Substitutions at the interface of a nanobody and an SseB family protein

The target is an SseB family protein from a Gammaproteobacteria bacterium: MSTENSIDLNELLNQAHQGELEVDAFMSQFLQTQIFMPVTDPKDSDDSAPIGFQKSDKAVPLTLDTGEGFQVMILFSDPQQSKAFLQGFPEYTGGFIAEVPWMLERLGEGMGFSLNPNNENGIDFDPETVRQLLTLHQKQSQQS

The starting nanobody is: EVQLVESGGGLVQAGGSLRLSCVASGITIENDQMAWYRQPPGNERDWVATIVGGLTKYADSVKGRFTVSRDNAKNTLYLQMNSLEPEDTATYYCWDATNDIWGQGTLVTVSS

The site has two main parts. Along the target strand around Leu64, the nanobody's CDR2 pairs backbone to backbone through Thr56 and target Asp65. Binder Leu55 rests on target Leu64, Thr66 and Val72, while binder Lys57 lies against Leu62 and Leu64 and hydrogen bonds to the Thr63 backbone. At the helical patch around target Phe85, binder Gln33 hydrogen bonds to the backbone of Phe85 and Gly88, binder Thr50 meets Phe89, binder Val52 meets Phe85 and Asn118, and binder Trp95 covers Gly88. Framework Asp60 adds a salt bridge to target Lys43, and the backbone of binder Asn31 bonds to Asn118.

Numbering is sequential along each chain, without an antibody scheme. All structures and binding outcomes here are computed, and none is measured. Each step modifies the parent, meaning the best design so far.

The first step, T50W in CDR2, is predicted to impair binding severely. The threonine sits against target Phe89, and with tryptophan there the nanobody can no longer be placed reliably on the target. An indole is probably too large for the space beside that ring, so Thr50 stays.

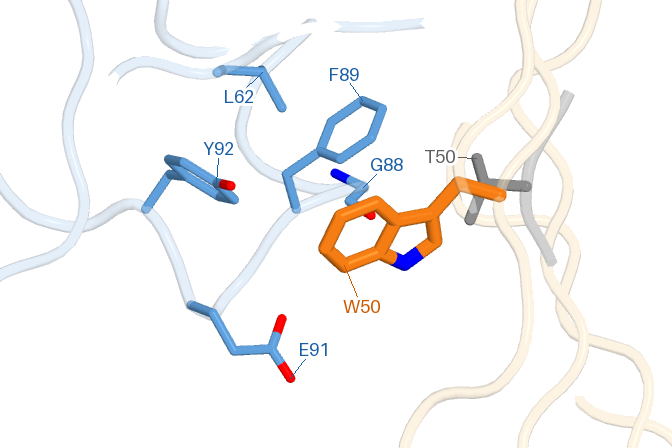
T50W near target Gly88, Phe89 and Tyr92, with the old side chain in gray, the new one in orange and target residues in blue. The close-ups each come from a single predicted structure, whose polar contacts are dashed; the text goes by what most predictions agree on, which may be fewer bonds.

With L55S/W95Y, predicted binding is weaker. Serine has little to offer the largely nonpolar surface of target Leu64, Thr66 and Val72, and tyrosine in CDR3 would present a smaller ring to Gly88. The model gives no dependable arrangement for this variant, and either loss could be responsible. Both substitutions are dropped.

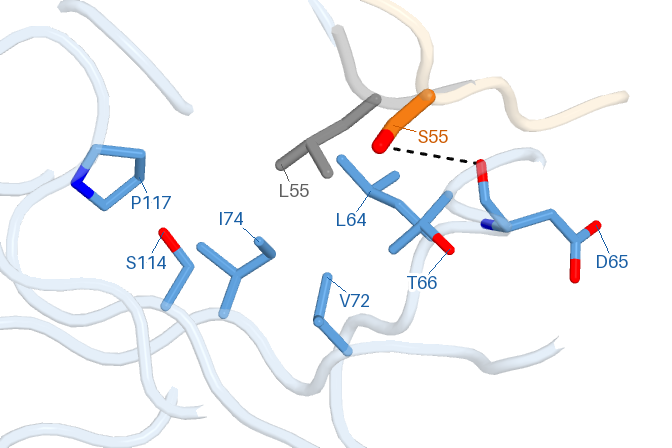
L55S among target residues including Leu64, Thr66, Val72 and Ile74.

A97V, in CDR3, makes the modelled interaction stronger. Alanine only grazes target Gln87 and Gly88, whereas valine settles against both. Glycine leaves the helix surface uncovered by any side chain, and the two extra methyl groups plausibly fill some of that room. This variant becomes the parent.

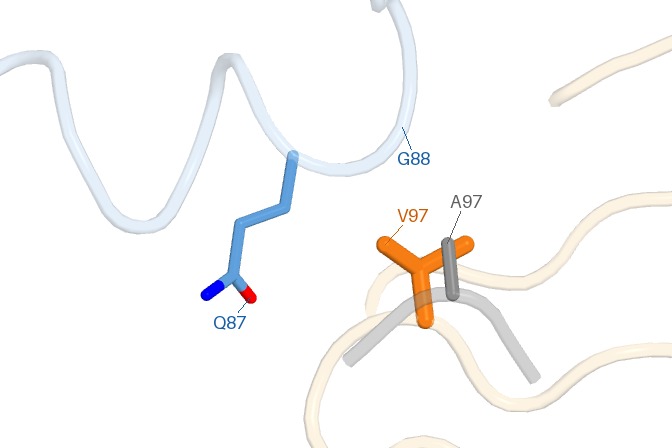
A97V beside target Gln87 and Gly88.

The CDR2 pair G54R/L55M is predicted to stabilize the complex. Met55 keeps the contact with target Leu64 and trades Thr66 and Val72 for Ile74, a reasonable partner for a flexible hydrophobic chain. Arg54 skims the target from Asp65 to Glu68, an acidic stretch that may suit its charge, though it makes no salt bridge. Elsewhere, framework Trp47 comes to rest on target Pro90, and binder Thr50 gains a hydrogen bond to the Gly88 backbone. This step cannot divide the credit, and both substitutions are carried forward.

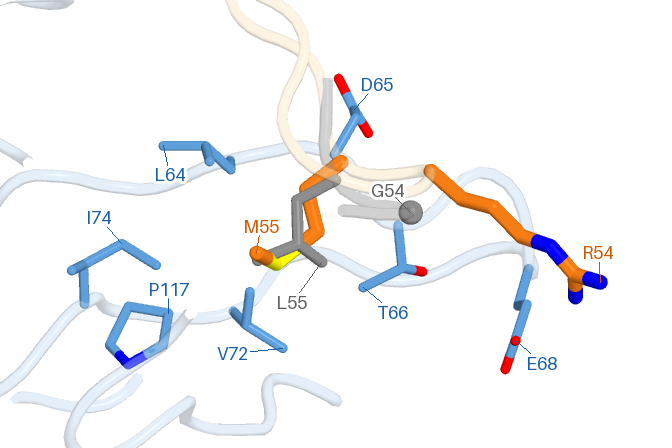
G54R/L55M with target Leu64, Asp65, Thr66, Glu68 and Ile74.

Under R54N/V97F the modelled interaction gets weaker. Asn54 lacks the positive charge and brushes only target Asp65 and Thr66. Phe97 still covers target Gly88 but leaves Gln87 for Phe85, while binder Gln33 loses its hydrogen bond to the Phe85 backbone and simply leans on that residue. The large ring may be crowding the helical patch, although the change at 54 could also contribute. The parent is retained.

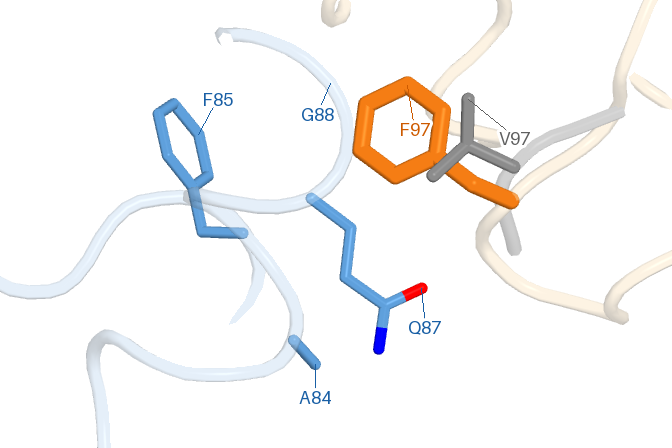
V97F next to target Ala84, Phe85, Gln87 and Gly88.

E30S leaves predicted binding about the same. Neither glutamate nor serine at this CDR1 position holds a lasting contact with the target, so removing the charge appears to matter little. The substitution is not kept.

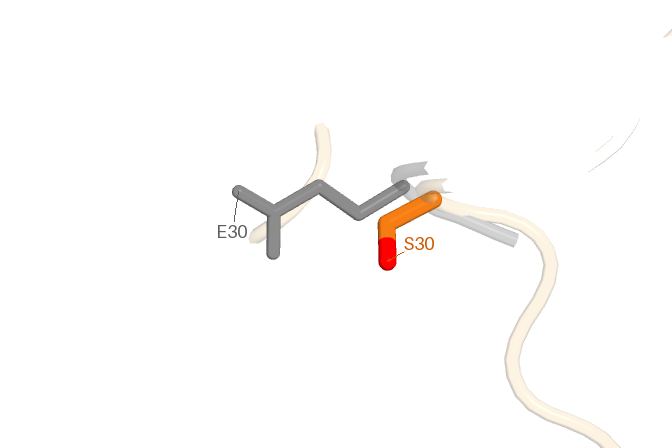
E30S, with no target residue close enough to be drawn.

T56M/W95Y is predicted to destabilize the complex greatly. Met56 preserves the backbone pairing with target Asp65. Trp95, which in this parent lies against target Gln87, gives way to a tyrosine with no steady partner. Losing that contact may be costly, as may replacing the small polar threonine with a long nonpolar chain. W95Y has now appeared in two unfavorable pairs, but neither isolates it, and the parent stands.

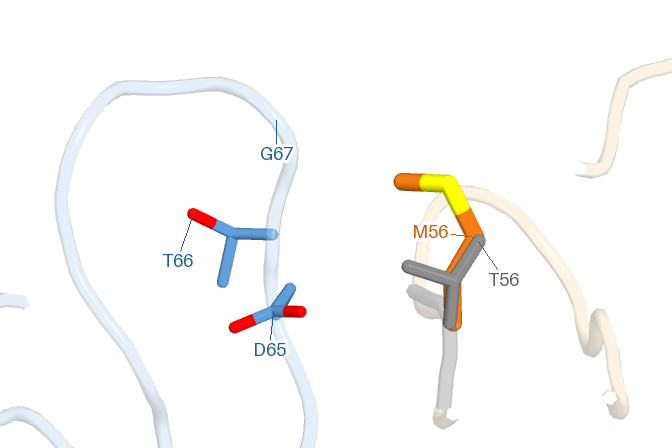
T56M alongside target Asp65, Thr66 and Gly67.

Q33M, in CDR1, is predicted to improve binding. Glutamine offers a hydrogen bond to the backbone of target Phe85; methionine gives that up and nestles against both Phe85 and Phe89. A flexible thioether fits well against aromatic rings and costs less to take out of water than an amide, which probably outweighs the lost bond. Met33 joins the parent.

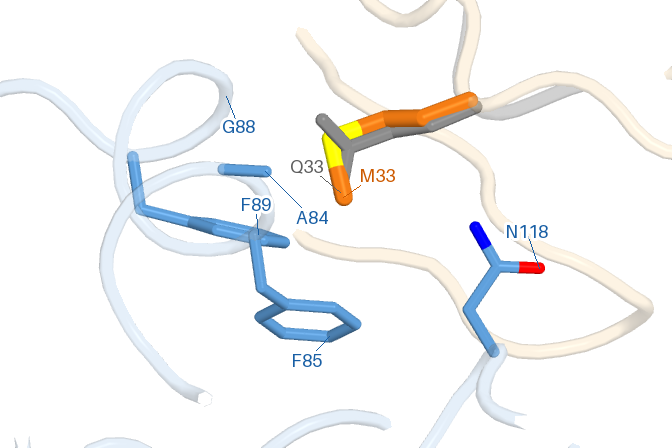
Q33M with target Phe85, Gly88, Phe89 and Asn118.

Predicted binding is much weaker with R54P/V97N. Asn97 makes hydrogen bonds to target Gln87 and the Ala84 backbone in place of valine's packing on Gln87 and Gly88, and binder Trp95 picks up contact with Gln87. Pro54 remains at the fringe of the site. The new contacts do not explain so large a loss. Proline may strain CDR2 just ahead of the paired strand, or the new bonds may fail to repay the desolvation of asparagine. Neither substitution is adopted.

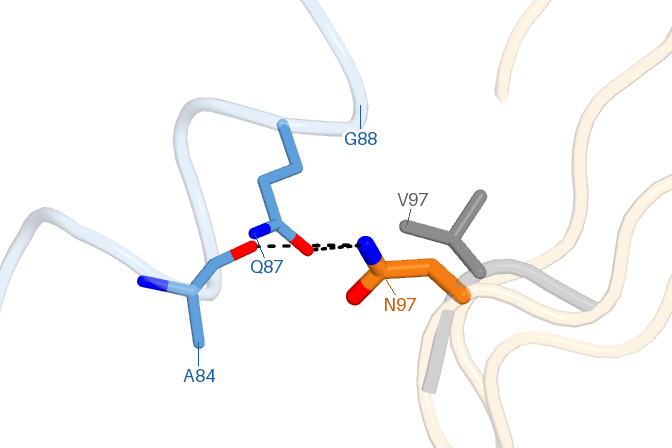
V97N beside target Ala84, Gln87 and Gly88.

V52N/T56H, both in CDR2, makes no appreciable difference to the modelled interaction. Asn52 replaces valine's nonpolar contact with target Phe85 and Asn118 by a hydrogen bond to Asn118. His56 maintains the backbone pairing and also lays its side chain against target Asp65. Each could be neutral, or a gain at one could hide a loss at the other. The parent is unchanged.

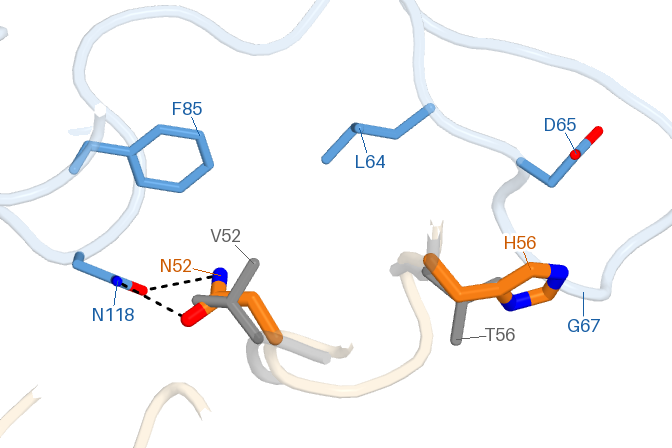
V52N/T56H with target Leu64, Asp65, Phe85 and Asn118.

T56A on its own is predicted to impair binding. The backbone hydrogen bond to target Asp65 survives, so the contacts give no direct explanation. Threonine favors an extended backbone and carries a hydroxyl, and alanine gives up both properties, either of which might matter at a paired strand. Thr56 is kept.

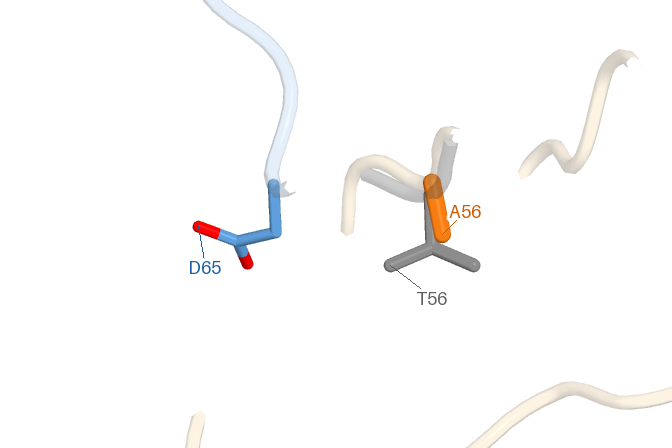
T56A opposite target Asp65.

With T56I, the modelled interaction is weaker than the parent's, and the variant is set aside. Again the backbone bond to target Asp65 is intact. Isoleucine is beta-branched like threonine, so branching alone is evidently insufficient. Taken with alanine, and with the tolerated pair containing histidine, this suggests that some polarity is useful at position 56.

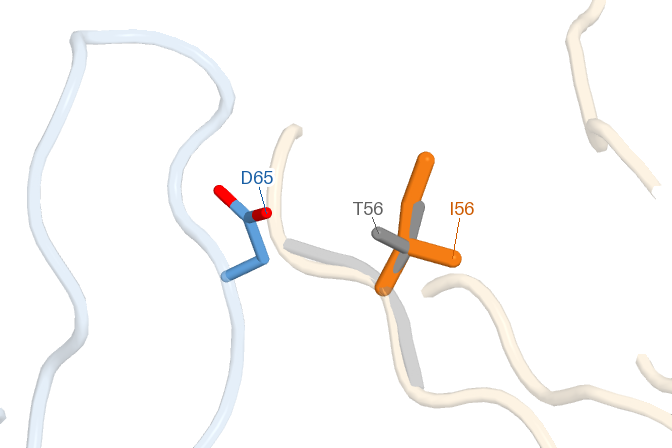
T56I across from target Asp65.

R54K has essentially no effect on predicted binding. Arginine lightly brushes target Asp65, Thr66 and Glu68, and lysine does much the same with Asp65, Thr66 and Gly67. The guanidinium group seems to have no special role, though this exchange preserves the charge and so does not test its value. Arg54 remains.

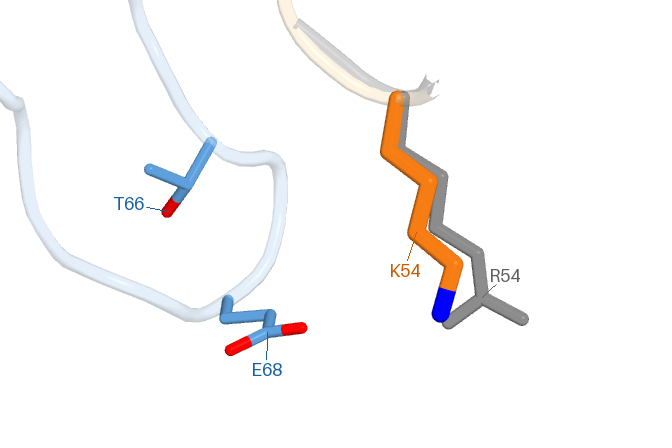
R54K near target Thr66 and Glu68.

M33R/R54Y makes the modelled interaction far weaker, and no trustworthy bound arrangement emerges. Arginine would bring a charge to the spot where methionine lies against target Phe85 and Phe89, probably at a high cost in desolvation. Tyrosine also removes the positive charge near the target's acidic stretch. The two effects cannot be separated, and the pair is discarded.

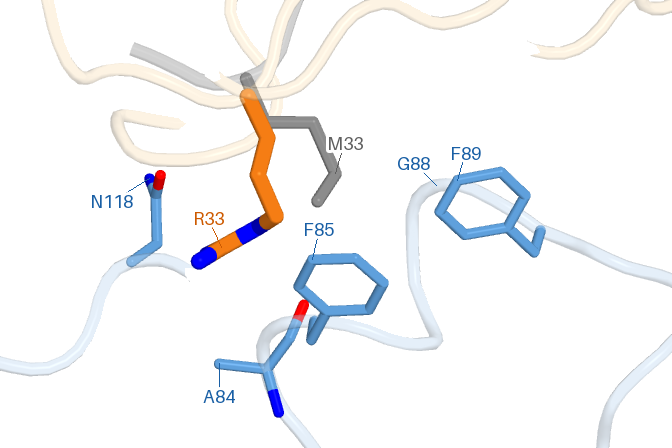
M33R with target Phe85, Gly88, Phe89 and Asn118.

After V52F, predicted binding is about level with the parent. The phenyl ring keeps valine's contacts with target Phe85 and Asn118 and extends to Pro117. There appears to be room for a larger residue here, but the added contact brings no clear benefit, so valine stays.

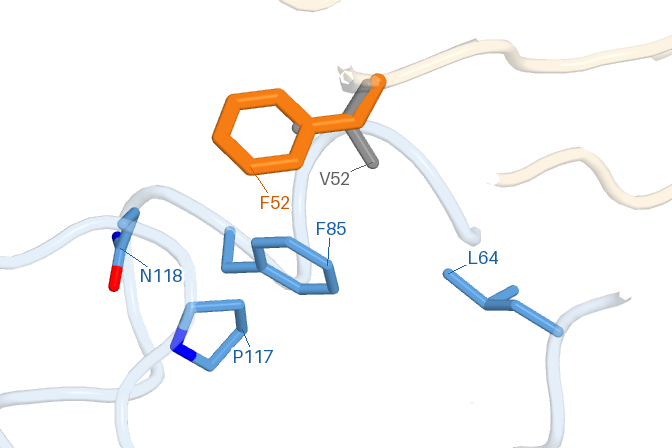
V52F amid target Leu64, Phe85, Pro117 and Asn118.

The reversion M55L leaves the predicted stability of the complex much as it was. Leucine releases target Ile74 and returns to Thr66 and Val72, with Leu64 contacted in both cases. Either hydrophobic residue seems to serve. This hints that G54R mattered in the earlier gain from G54R/L55M, although the parent has since changed at position 33. Met55 is retained.

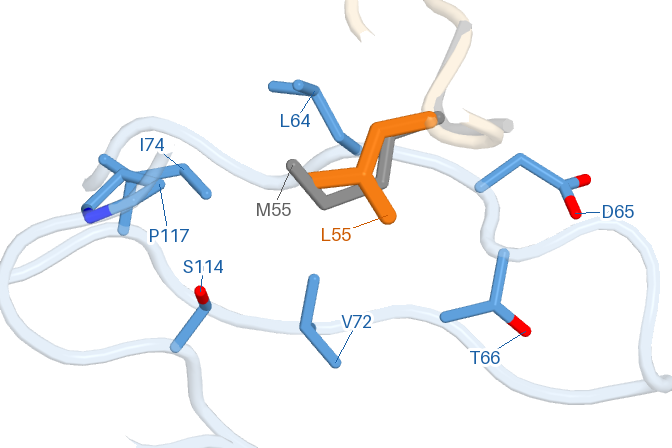
M55L with target Leu64, Thr66, Val72 and Ile74.

M33F/T56L is predicted to destabilize the complex sharply, leaving the nanobody without a well-defined position on the target. Phenylalanine is hydrophobic, but its rigid ring may not fit against target Phe85 and Phe89 as methionine does. Leucine, meanwhile, removes the hydroxyl opposite target Asp65, where alanine and isoleucine are already unfavorable. The loss cannot be assigned to either alone, and neither is kept.

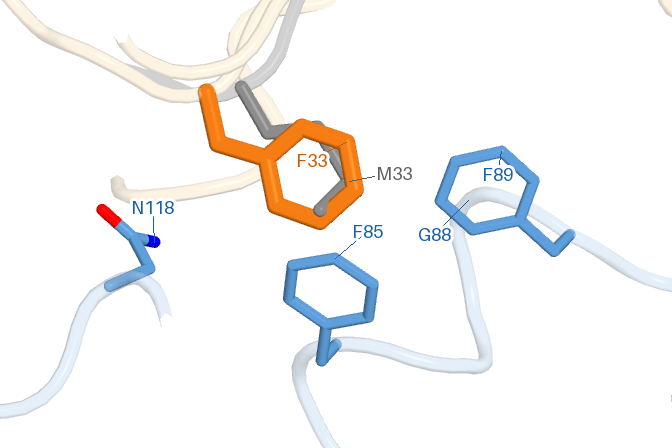
M33F near target Phe85, Gly88, Phe89 and Asn118.

With T56D/V97I, predicted binding is far weaker, and the parent holds. Asp56 keeps the backbone pairing but puts its carboxylate close to that of target Asp65, where repulsion is likely. Ile97 contacts target Gln87 but no longer Gly88, and binder Met33 loses its contact with Phe89. Both parts of the site are disturbed, so each substitution may share the cost.

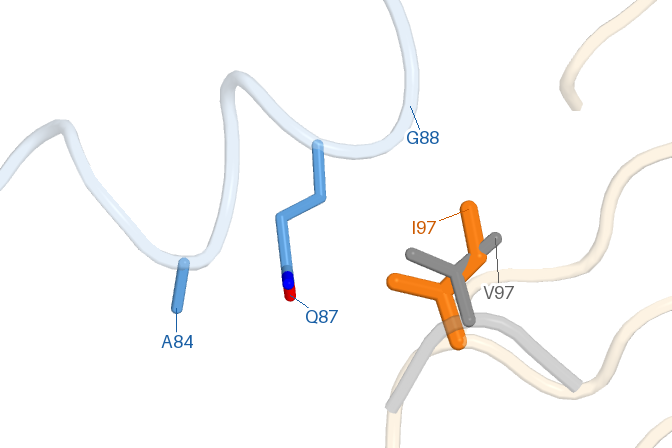
V97I beside target Ala84, Gln87 and Gly88.

The best design overall carries Q33M/G54R/L55M/A97V. Its interface is modelled with confidence, and its predicted binding is much stronger than that of the starting nanobody. Its sequence is: EVQLVESGGGLVQAGGSLRLSCVASGITIENDMMAWYRQPPGNERDWVATIVGRMTKYADSVKGRFTVSRDNAKNTLYLQMNSLEPEDTATYYCWDVTNDIWGQGTLVTVSS

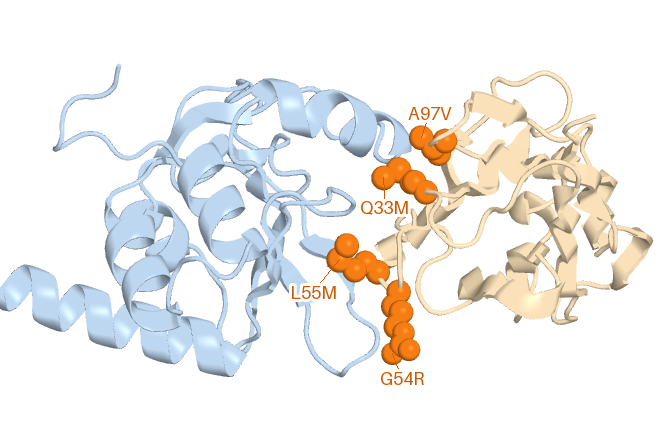
The whole final complex, with the target in pale blue, the binder in pale orange and the side chains that differ from the start as orange spheres.

At the target's helical patch, the predictions favor nonpolar side chains of moderate size. The clearest cases, each isolated by a single substitution, are binder Met33 against Phe85 and Phe89 and binder Val97 against Gln87 and Gly88. Binder position 50 is best left as a compact threonine, touching Gly88 and Phe89 and bonding to the Gly88 backbone, while position 52 accepts valine or phenylalanine.

Along the target strand, they favor methionine or leucine at binder position 55 against Leu64, and an uncharged polar residue, with threonine best supported, at 56 opposite Asp65. Arginine and lysine serve about equally at 54. Binder Lys57 on target Leu62, Thr63, Leu64 and Phe89, binder Trp47 on Pro90, and the salt bridge from binder Asp60 to Lys43 complete the modelled interface, though none of these is varied.

The substitutions to avoid on direct evidence from the predictions are tryptophan at 50 and alanine or isoleucine at 56. Others are suspect only as members of unfavorable pairs: arginine or phenylalanine at 33; proline, asparagine or tyrosine at 54; serine at 55; aspartate, methionine or leucine at 56; tyrosine at 95; and asparagine or a larger hydrophobic residue at 97. On this target, a close fit appears to do more for predicted binding than added bulk or extra hydrogen bonds.